# Designing a minibinder against an Mrr domain: a mutation-by-mutation walk

Our target was the restriction endonuclease type IV Mrr domain-containing protein, and the binder was a minibinder of 63 residues.

Target sequence: MVYKKEKDMYPDVVFWLKKHLEEKFKSKKILVSDTSSKNLSSWLYENKLDIFFEYSETFEIQVDITGAIIDENKNSGNFSFIECKLNKISLKDISQLIGYSKVARPVNSIILSPEGYTDAVNNLFVKYRRYDILEYQRNRRIIVAKWDEGRKSLDNRFLIPRGTNY

Starting binder sequence: SPKRATRSLIKSLKILAEVVTEMAADGKSPEEIAEQASIMIRDIAEQFVDKLEADDDDIEPDN

A model of the two together, with the target as the first chain:
Amino acid sequence: MVYKKEKDMYPDVVFWLKKHLEEKFKSKKILVSDTSSKNLSSWLYENKLDIFFEYSETFEIQVDITGAIIDENKNSGNFSFIECKLNKISLKDISQLIGYSKVARPVNSIILSPEGYTDAVNNLFVKYRRYDILEYQRNRRIIVAKWDEGRKSLDNRFLIPRGTNY
Amino acid sequence: SPKRATRSLIKSLKILAEVVTEMAADGKSPEEIAEQASIMIRDIAEQFVDKLEADDDDIEPDN
């Protein structure tokens, strides 16, 4: 494994997410940051983005990486959340992101690790088909992913839910 | 939207082909490959139907 500490991942993941969102939302203003030591509410206020999100002062949410997708024409915003783990992703790791995603309803909510996820995670979601647990909004599910250290991107062979495309 | 759902379906089917190819290269048994493919095909079909039934979204990719 290339990374010694979880925070060593953050610059690579920030870069990937920024490029991804800029390609996907070319007409929108994109801001992607390491937010691992900061509440979402504070981050929005500091960047003068709070005006694009209703109830933004209530966001006691702290995820590792946040992307903001701003539509200045509609005066609206959306989020992309990423949690990074060094070790295999467990059910405990996913549960925290579920709650945050129900509150903020991001267009993307991803938890990733270069070690992938535990057998329990794979079996519960893929083998026993409990993708319903990952759903935080209609047609929006948390993505559980293996991070490809060499390509510095998601490994599309290991996405949960299966068949997801990024 | 049928157009977006179709484009997503095509992408997912390409991923399925890659997964099957990689499993074969890794020496996985035909039974293991068939099981994984069956799971993915079902999941892809369900996501396709969901996307066909989805109406306007507040934010959509430009492409």

Everything that follows, structures and outcomes alike, was computed; no assay was run.

## S12P and E18M

Our first template was the starting design itself. Two mutations went into helix 1 of the binder: S12P and E18M. The template had no dependable modelled pose, so we couldn't say what S12 or E18 touched on the target.

Flagging S12P with E18M: probably looser binding than the template, so neither mutation was kept. The mutant had no trustworthy pose either, so the contacts explain nothing here. One general suspicion is that proline, which fits poorly inside a helix, disturbed helix 1.

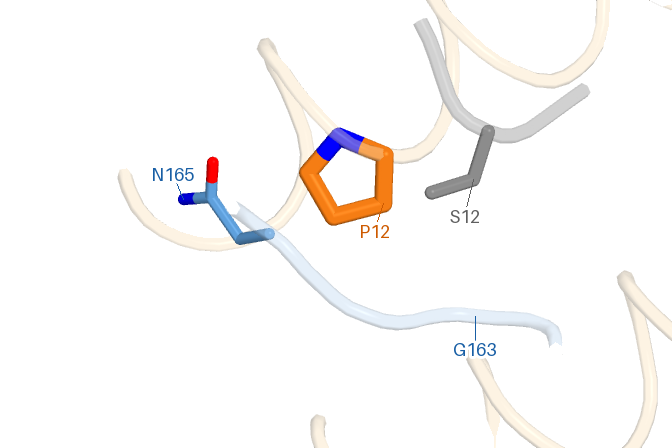
Close-up of S12P, with the old side chain in gray, the new one in orange and target residues G163 and N165 in blue. Each close-up shows one of several predicted models, with close polar atoms joined by dashes; only those that persist from model to model count as bonds in the text.

## I15V and D26E

Back to the starting design, and to helix 1 again. I15V trimmed one hydrophobic side chain to a slightly smaller one, and D26E lengthened an acid while keeping its charge. Neither old residue had a contact we could trust.

This variant, scored against the target, gave a predicted gain in affinity, and both mutations entered the template. Now there were contacts to read: V15 packed against the target's N156, and E26 formed a salt bridge with the target's R157. The longer acid may have reached that arginine more easily, but the two changes arrived together, so neither can claim the gain.

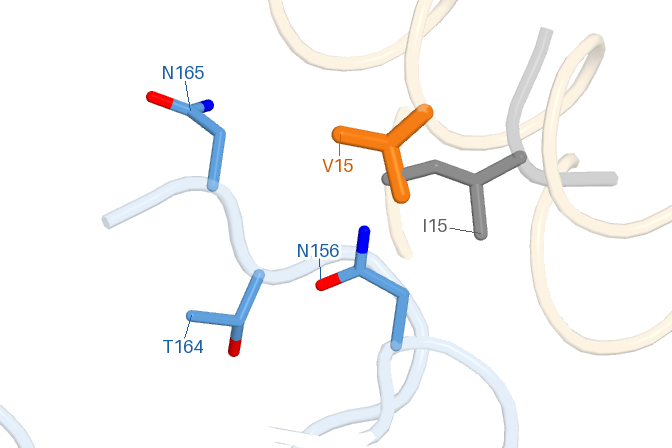
Close-up of I15V, with target residues N156, T164 and N165.

## S12N and D58W

With a readable template, we could see what was at stake. In helix 1, the side chain of S12 hydrogen-bonded to the backbone of G163 and to N165. In the binder's C-terminal loop, D58 made a salt bridge with R140. The mutations were S12N and D58W.

Per the model, the pair probably impairs recognition of the target, and by a large margin. We kept the template. The mutant had no reliable pose, so no new contacts can be described. Tryptophan carries no charge to offer R140, which may be part of the story, though S12N changed at the same time.

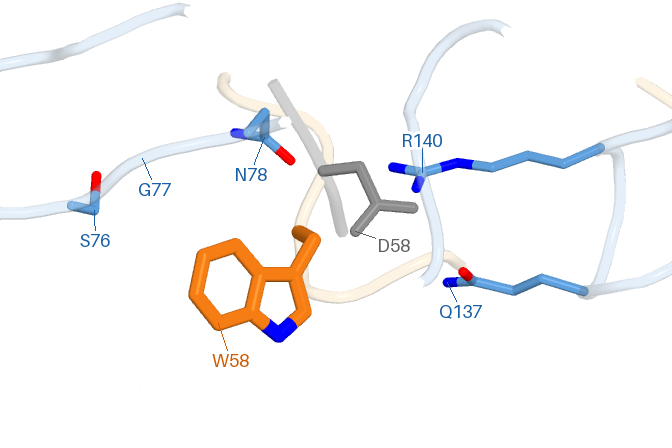
Close-up of D58W, with the variant laid onto the earlier design's pose and target residues S76, G77, N78, Q137 and R140.

## E22Y, E26Y and N63S

Next came a triple mutant. On helix 1, E22 paired with R151 while sitting near the like-charged D155, and E26 paired with R157. At the end of the chain, the side chain of N63 hydrogen-bonded to the backbone of the target's E23. The mutations were E22Y, E26Y and N63S.

With all three installed, the binder was expected to prove inferior to the template, and they were dropped. Again the pose was too uncertain to show replacement contacts. Our inference is that two neutral tyrosines gave up the charge pairing that two glutamates had offered to arginines.

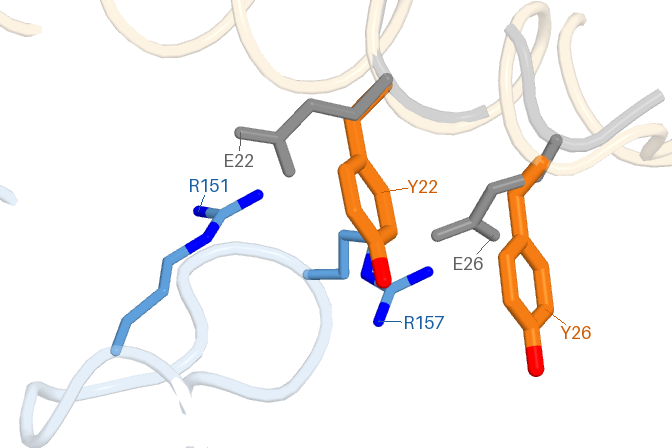
Close-up of E22Y and E26Y, with the variant laid onto the earlier design's pose and target residues R151 and R157.

## E22R and D62G

E22 came up again, this time with its charge reversed: E22R. The partner mutation was D62G, in the C-terminal loop. D62 had been busy, bonding backbone to backbone with K24, hydrogen-bonding through its side chain to S27 and to the backbone of K26 and S27, and packing against F25 and S27.

With these two introduced, the predicted affinity of the binder for the target held steady, and the template stayed as it was. R22 found new salt bridges with D148 and D155, although it now sat near R151 and R157 as well. G62 kept only faint contact with K24, F25 and K28. Elsewhere, Q47 gained a side-chain hydrogen bond to the backbone of R162, while I59 lost its packing on F25. Perhaps the new acidic partners offset what was lost.

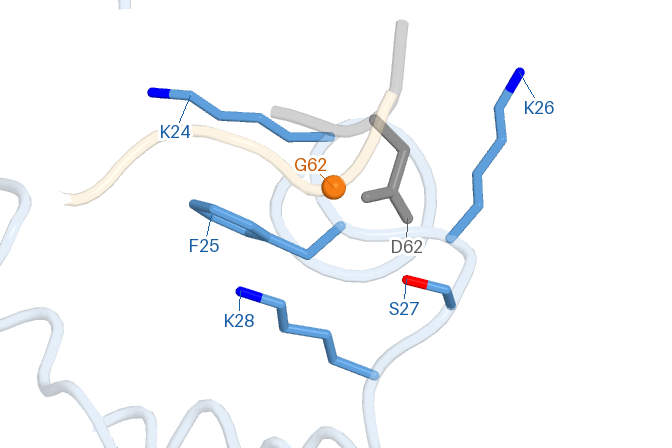
Close-up of D62G, with target residues K24, F25, K26, S27 and K28.

## E26D, E46Q and D62K

Three mutations this time. E26D shortened the acid that paired with R157. E46Q, in helix 2, neutralized the acid that paired with R129. D62K reversed the charge at the busy loop position we had just seen.

Flagging this triple mutant: probably looser than the template, which therefore stood. The pose was not dependable, so we have no new contacts. One plausible reason is charge: a lysine at 62 would face a stretch of target that already holds K24, K26 and K28. The other two mutations may have contributed just as much.

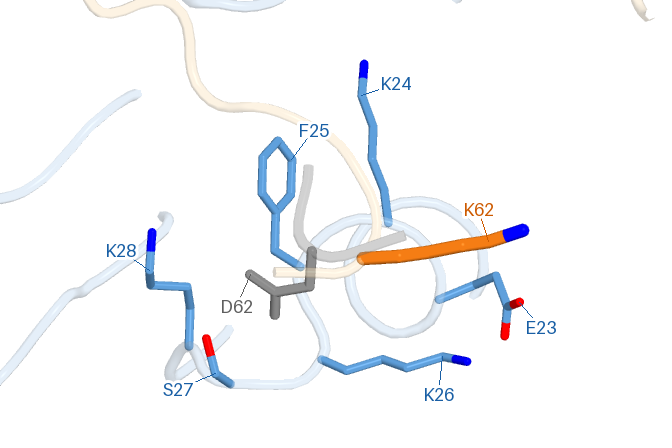
Close-up of D62K, with target residues E23, K24, F25, K26, S27 and K28.

## D50E, I59P and P61E

Here, D50 in helix 2 only grazed N139 and R141. In the loop, I59 packed on F25, N78 and V107, and P61 packed on K24. The mutations were D50E, I59P and P61E.

Scored against the target, this mutant gave a predicted gain in affinity, and all three mutations joined the template. E50 now formed a salt bridge with R141. P59 kept all three of the old packing contacts. E61 packed on K24 and F25 and added a salt bridge with K24. Nearby, the backbone of E60 hydrogen-bonded to K28, and Q47 bonded to the backbone of R162; I39 lost V126, and D62 lost its packing on F25. The likeliest reason is the two new acid-to-base pairings, though the mutations weren't tested singly.

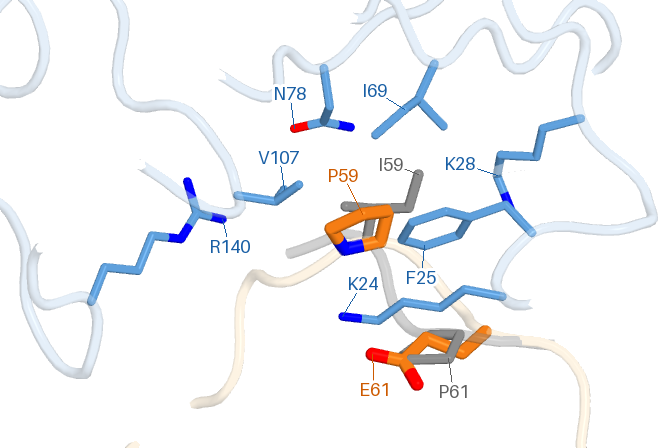
Close-up of I59P and P61E, with target residues K24, F25, K28, I69, N78, V107 and R140.

## S12A, D43G, I44R and Q47E

This mutant changed four residues. S12 held its hydrogen bonds to G163's backbone and N165. On helix 2, D43 paired with R129, hydrogen-bonded to Y131 and packed on Y131 and R162; I44 packed on G163; and Q47 hydrogen-bonded to the backbone of R162. The mutations were S12A, D43G, I44R and Q47E.

Per the model, the set probably impairs recognition of the target severely. We returned to the template. No reliable pose survived. Alanine and glycine removed side chains that had been making contacts, which probably hurt, but with four changes at once we can't rank them.

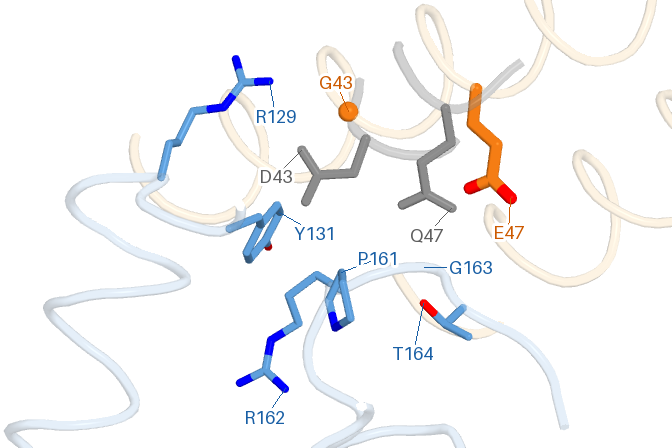
Close-up of Q47E and D43G, with target residues R129, Y131, P161, R162, G163 and T164.

## E22D and E61V

Two acids were altered: E22D, which kept the charge on a shorter side chain, and E61V, which removed it. E22 had been paired with R151, and E61 with K24, while also packing on K24 and F25.

With both installed, the binder was expected to prove inferior, so the template was unchanged. D22 packed on R157 but lost its salt bridge. V61 swapped its old contacts for packing on V107. P59 lost F25 and N78, V19 lost N156, and I39 regained V126. We infer that the one new hydrophobic contact at 61 didn't repay two lost salt bridges.

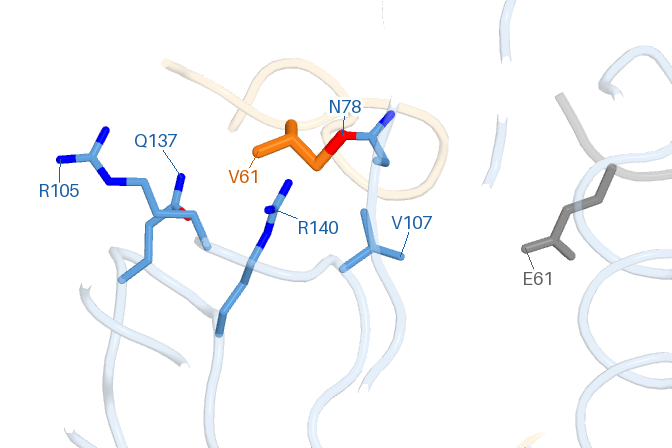
Close-up of E61V, with the old binder laid onto the new pose and target residues N78, R105, V107, Q137 and R140.

## E18L, D43A and E61D

E18 hydrogen-bonded to N156. D43 still had its salt bridge with R129 and its contacts with Y131 and R162. E61 still had K24 and F25. The mutations were E18L, D43A and E61D.

With these introduced, the predicted affinity of the binder for the target fell steeply, and none was kept. L18 made only slight contact with N156. A43 kept just its packing on R162. D61 still packed on K24 and F25, but without the salt bridge. P59 also lost F25 and N78, and E60 its bond to K28, while M23 gained packing on R157. All three replacements were smaller or less polar, or both, which may be why so many contacts went; no one mutation can be blamed.

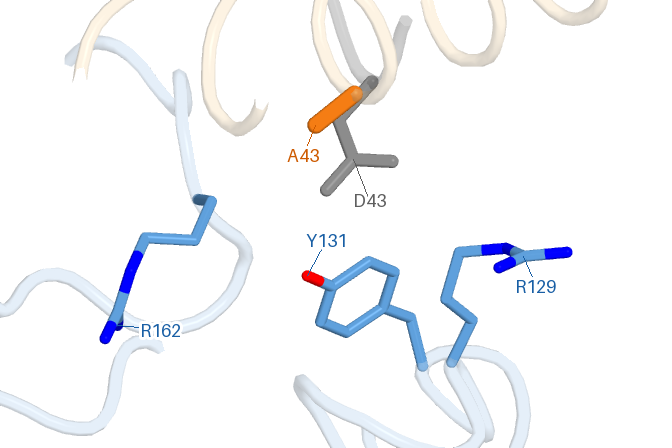
Close-up of D43A, with target residues R129, Y131 and R162.

## V15I and Q47M

V15I restored the residue the starting design had there; V15 had packed on N156 alone. Q47M replaced the side chain that hydrogen-bonded to the backbone of R162.

Flagging V15I with Q47M: probably tighter than the template, so both were carried forward. I15 now packed on N156, N165 and Y166, and M47 packed on P161 and G163. E22 no longer sat near D155, though K11 moved close to the like-charged K24. Greater hydrophobic contact is the natural inference. Notice that isoleucine at 15 had earlier given way to valine in a mutant that also carried D26E, so its value probably depends on the rest of the design.

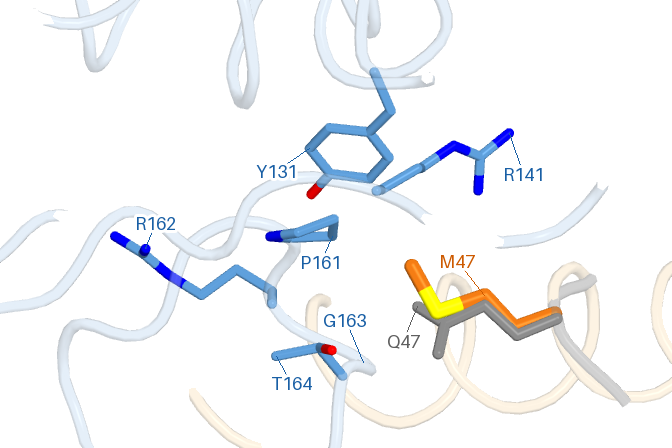
Close-up of Q47M, with target residues Y131, R141, P161, R162, G163 and T164.

## S12N and R42I

S12N returned with a different partner. S12 still had its bonds to G163's backbone and N165. R42, on helix 2, packed on R129 despite the like charge. Its mutation was R42I.

Scored against the target, this mutant showed a large predicted loss in affinity, and the template stood. Yet N12 kept both hydrogen bonds and also packed on G163. I42 had only a light touch on R129, I15 lost Y166, and E61 lost F25. Those losses look too modest to account for the size of the drop, so we left it unexplained.

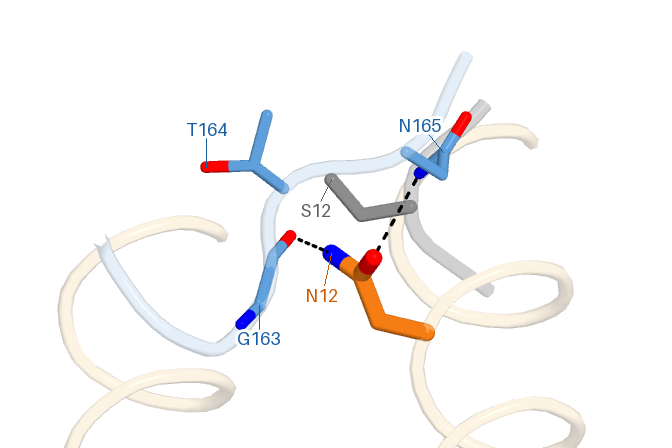
Close-up of S12N, with target residues G163, T164 and N165.

## R42N and E50R

R42 was changed again, now to asparagine, along with E50R, which reversed the charge of the residue paired with R141.

Per the model, the pair probably leaves recognition of the target intact, and we kept the template. N42 had no lasting contact with the target. R50 paired with E135 instead, while sitting near R141. E46 switched its salt bridge from R129 to R141, and M47 lost P161. Swapping one set of charge partners for another may explain the even result.

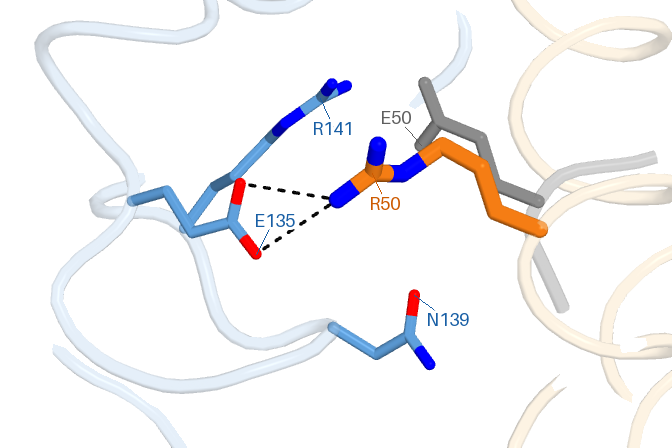
Close-up of E50R, with target residues E135, N139 and R141.

## A54T and D57M

Now the loop after helix 2. A54 lightly touched N139, and D57 lightly touched Q137 and R140. The mutations were A54T and D57M.

With both installed, the binder was expected to prove equivalent to the template, which we left alone. T54 hydrogen-bonded to N139 and packed on R138, while M57 had only a slight contact with R140. The new contacts at 54 were seemingly worth little, or were offset by the change at 57.

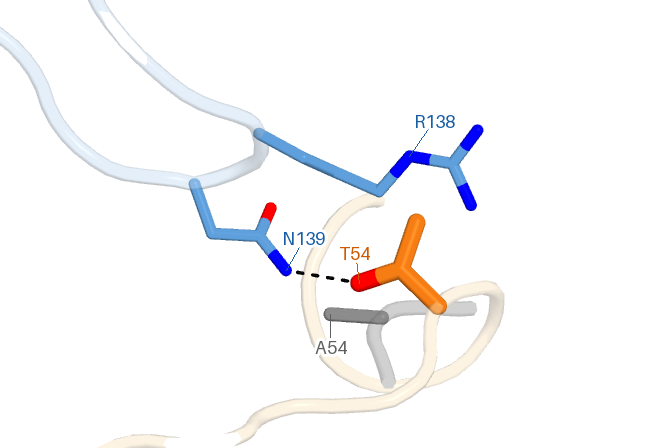
Close-up of A54T, with target residues R138 and N139.

## A54Q and D57W

The same two positions then received larger side chains, A54Q and D57W, in place of residues that had made only light contacts.

With these introduced, the predicted affinity of the binder for the target fell, and neither was kept. Q54 did hydrogen-bond to N139 and pack on it. W57 found no lasting contact. Meanwhile P59 lost N78 and V107, and E61 lost its packing on K24. A bulky tryptophan may have disturbed the neighboring loop, but Q54 was there too.

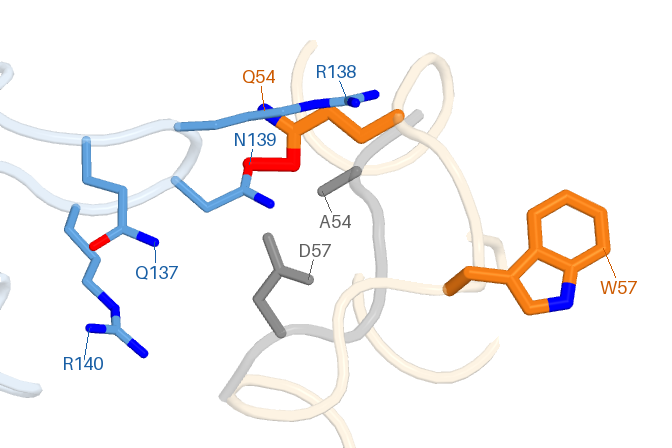
Close-up of A54Q and D57W, with target residues Q137, R138, N139 and R140.

## R42E and E50H

R42E reversed the charge beside R129, and E50H replaced the acid paired with R141.

Flagging R42E with E50H: probably far looser than the template, so both were discarded. E42 actually formed a salt bridge with R129. H50 packed on N139 but lost the pairing with R141, M47 lost P161, and E22 drifted back toward D155. The lost pairing may have contributed, yet the contacts don't explain so large a drop.

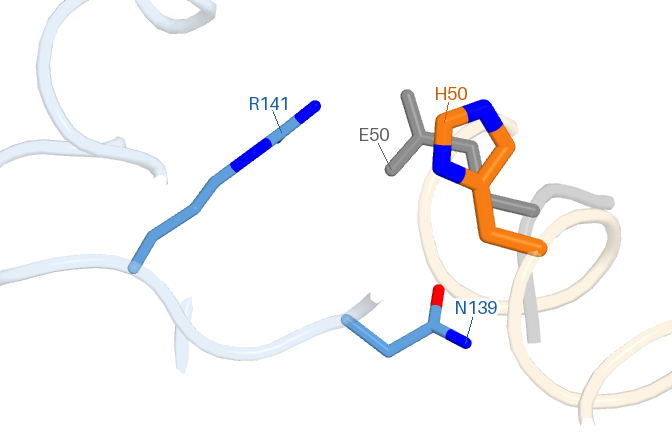
Close-up of E50H, with target residues N139 and R141.

## T21N, I39L, D43F and K51N

One more set of four. T21 had no lasting contact, and K51 only brushed N139. I39 packed on R162. D43 paired with R129, hydrogen-bonded to Y131 and packed on Y131 and R162. The mutations were T21N, I39L, D43F and K51N.

Scored against the target, this mutant gave a predicted gain in affinity, and all four mutations were adopted. F43 packed on Y131, P161, R162, G163 and T164. L39 kept R162, while N21 and N51 had no lasting contacts. M40 gained G163, but M47 lost both P161 and G163, and E22 and E50 now sat near the acids D155 and E135. Probably the broad aromatic surface at 43 outweighed the lost salt bridge, though three other mutations came with it.

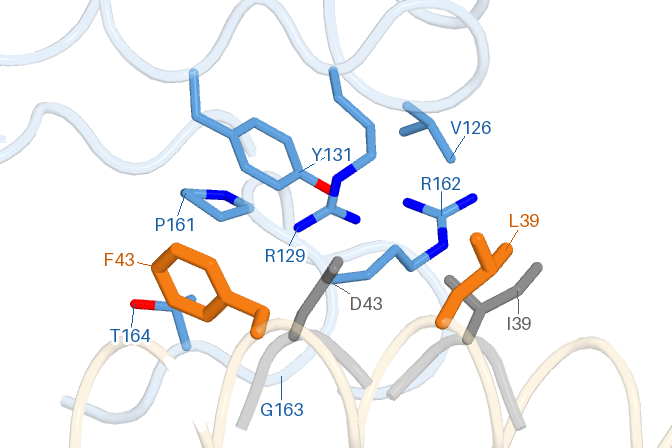
Close-up of D43F and I39L, with target residues V126, R129, Y131, P161, R162, G163 and T164.

## The final design

That last mutant was the overall best, predicted to be far better than the starting design, with a confidently modelled interface.

Final binder sequence: SPKRATRSLIKSLKILAEVVNEMAAEGKSPEEIAEQASLMIRFIAEMFVENLEADDDDPEEDN

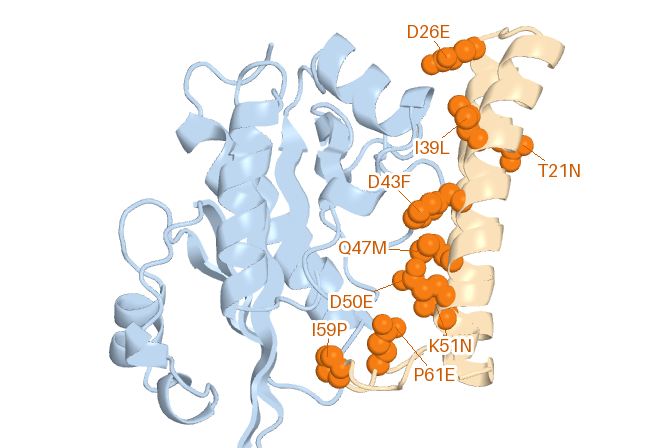
The whole final complex, with the target in pale blue, the binder in pale orange and the side chains that differ from the start as orange spheres.

## What this target wants from a binder

The predictions favor acids facing the target's many basic residues. In the final model, E22 and E26 meet R151 and R157, E46 meets R129, E50 meets R141, D58 meets R140 and E61 meets K24. Glutamate looks preferable to aspartate at 22, 26 and 61, since every mutant with the shorter acid there fared worse, always alongside other changes. The rule has exceptions: arginine was tolerated at 22 and 50, where it found acidic partners.

They also favor hydrophobic surface against the stretch from P161 to T164 and its neighbors: phenylalanine at 43, methionine at 47 and isoleucine at 15, with P59 packing on F25, N78 and V107. Small polar contacts matter too. S12 bonds to N165 and E18 to N156, and every replacement tried at either position came in a losing mutant, though never alone.

What to avoid, on this evidence, is shrinking 43 to alanine or glycine, placing lysine at 62, or putting tryptophan at 57 or 58. Position 42 calls for caution: asparagine was tolerated, while isoleucine and glutamate each appeared in much weaker mutants for reasons the contacts don't reveal. Most of these lessons come from combined mutations, so single changes would be the sensible next test.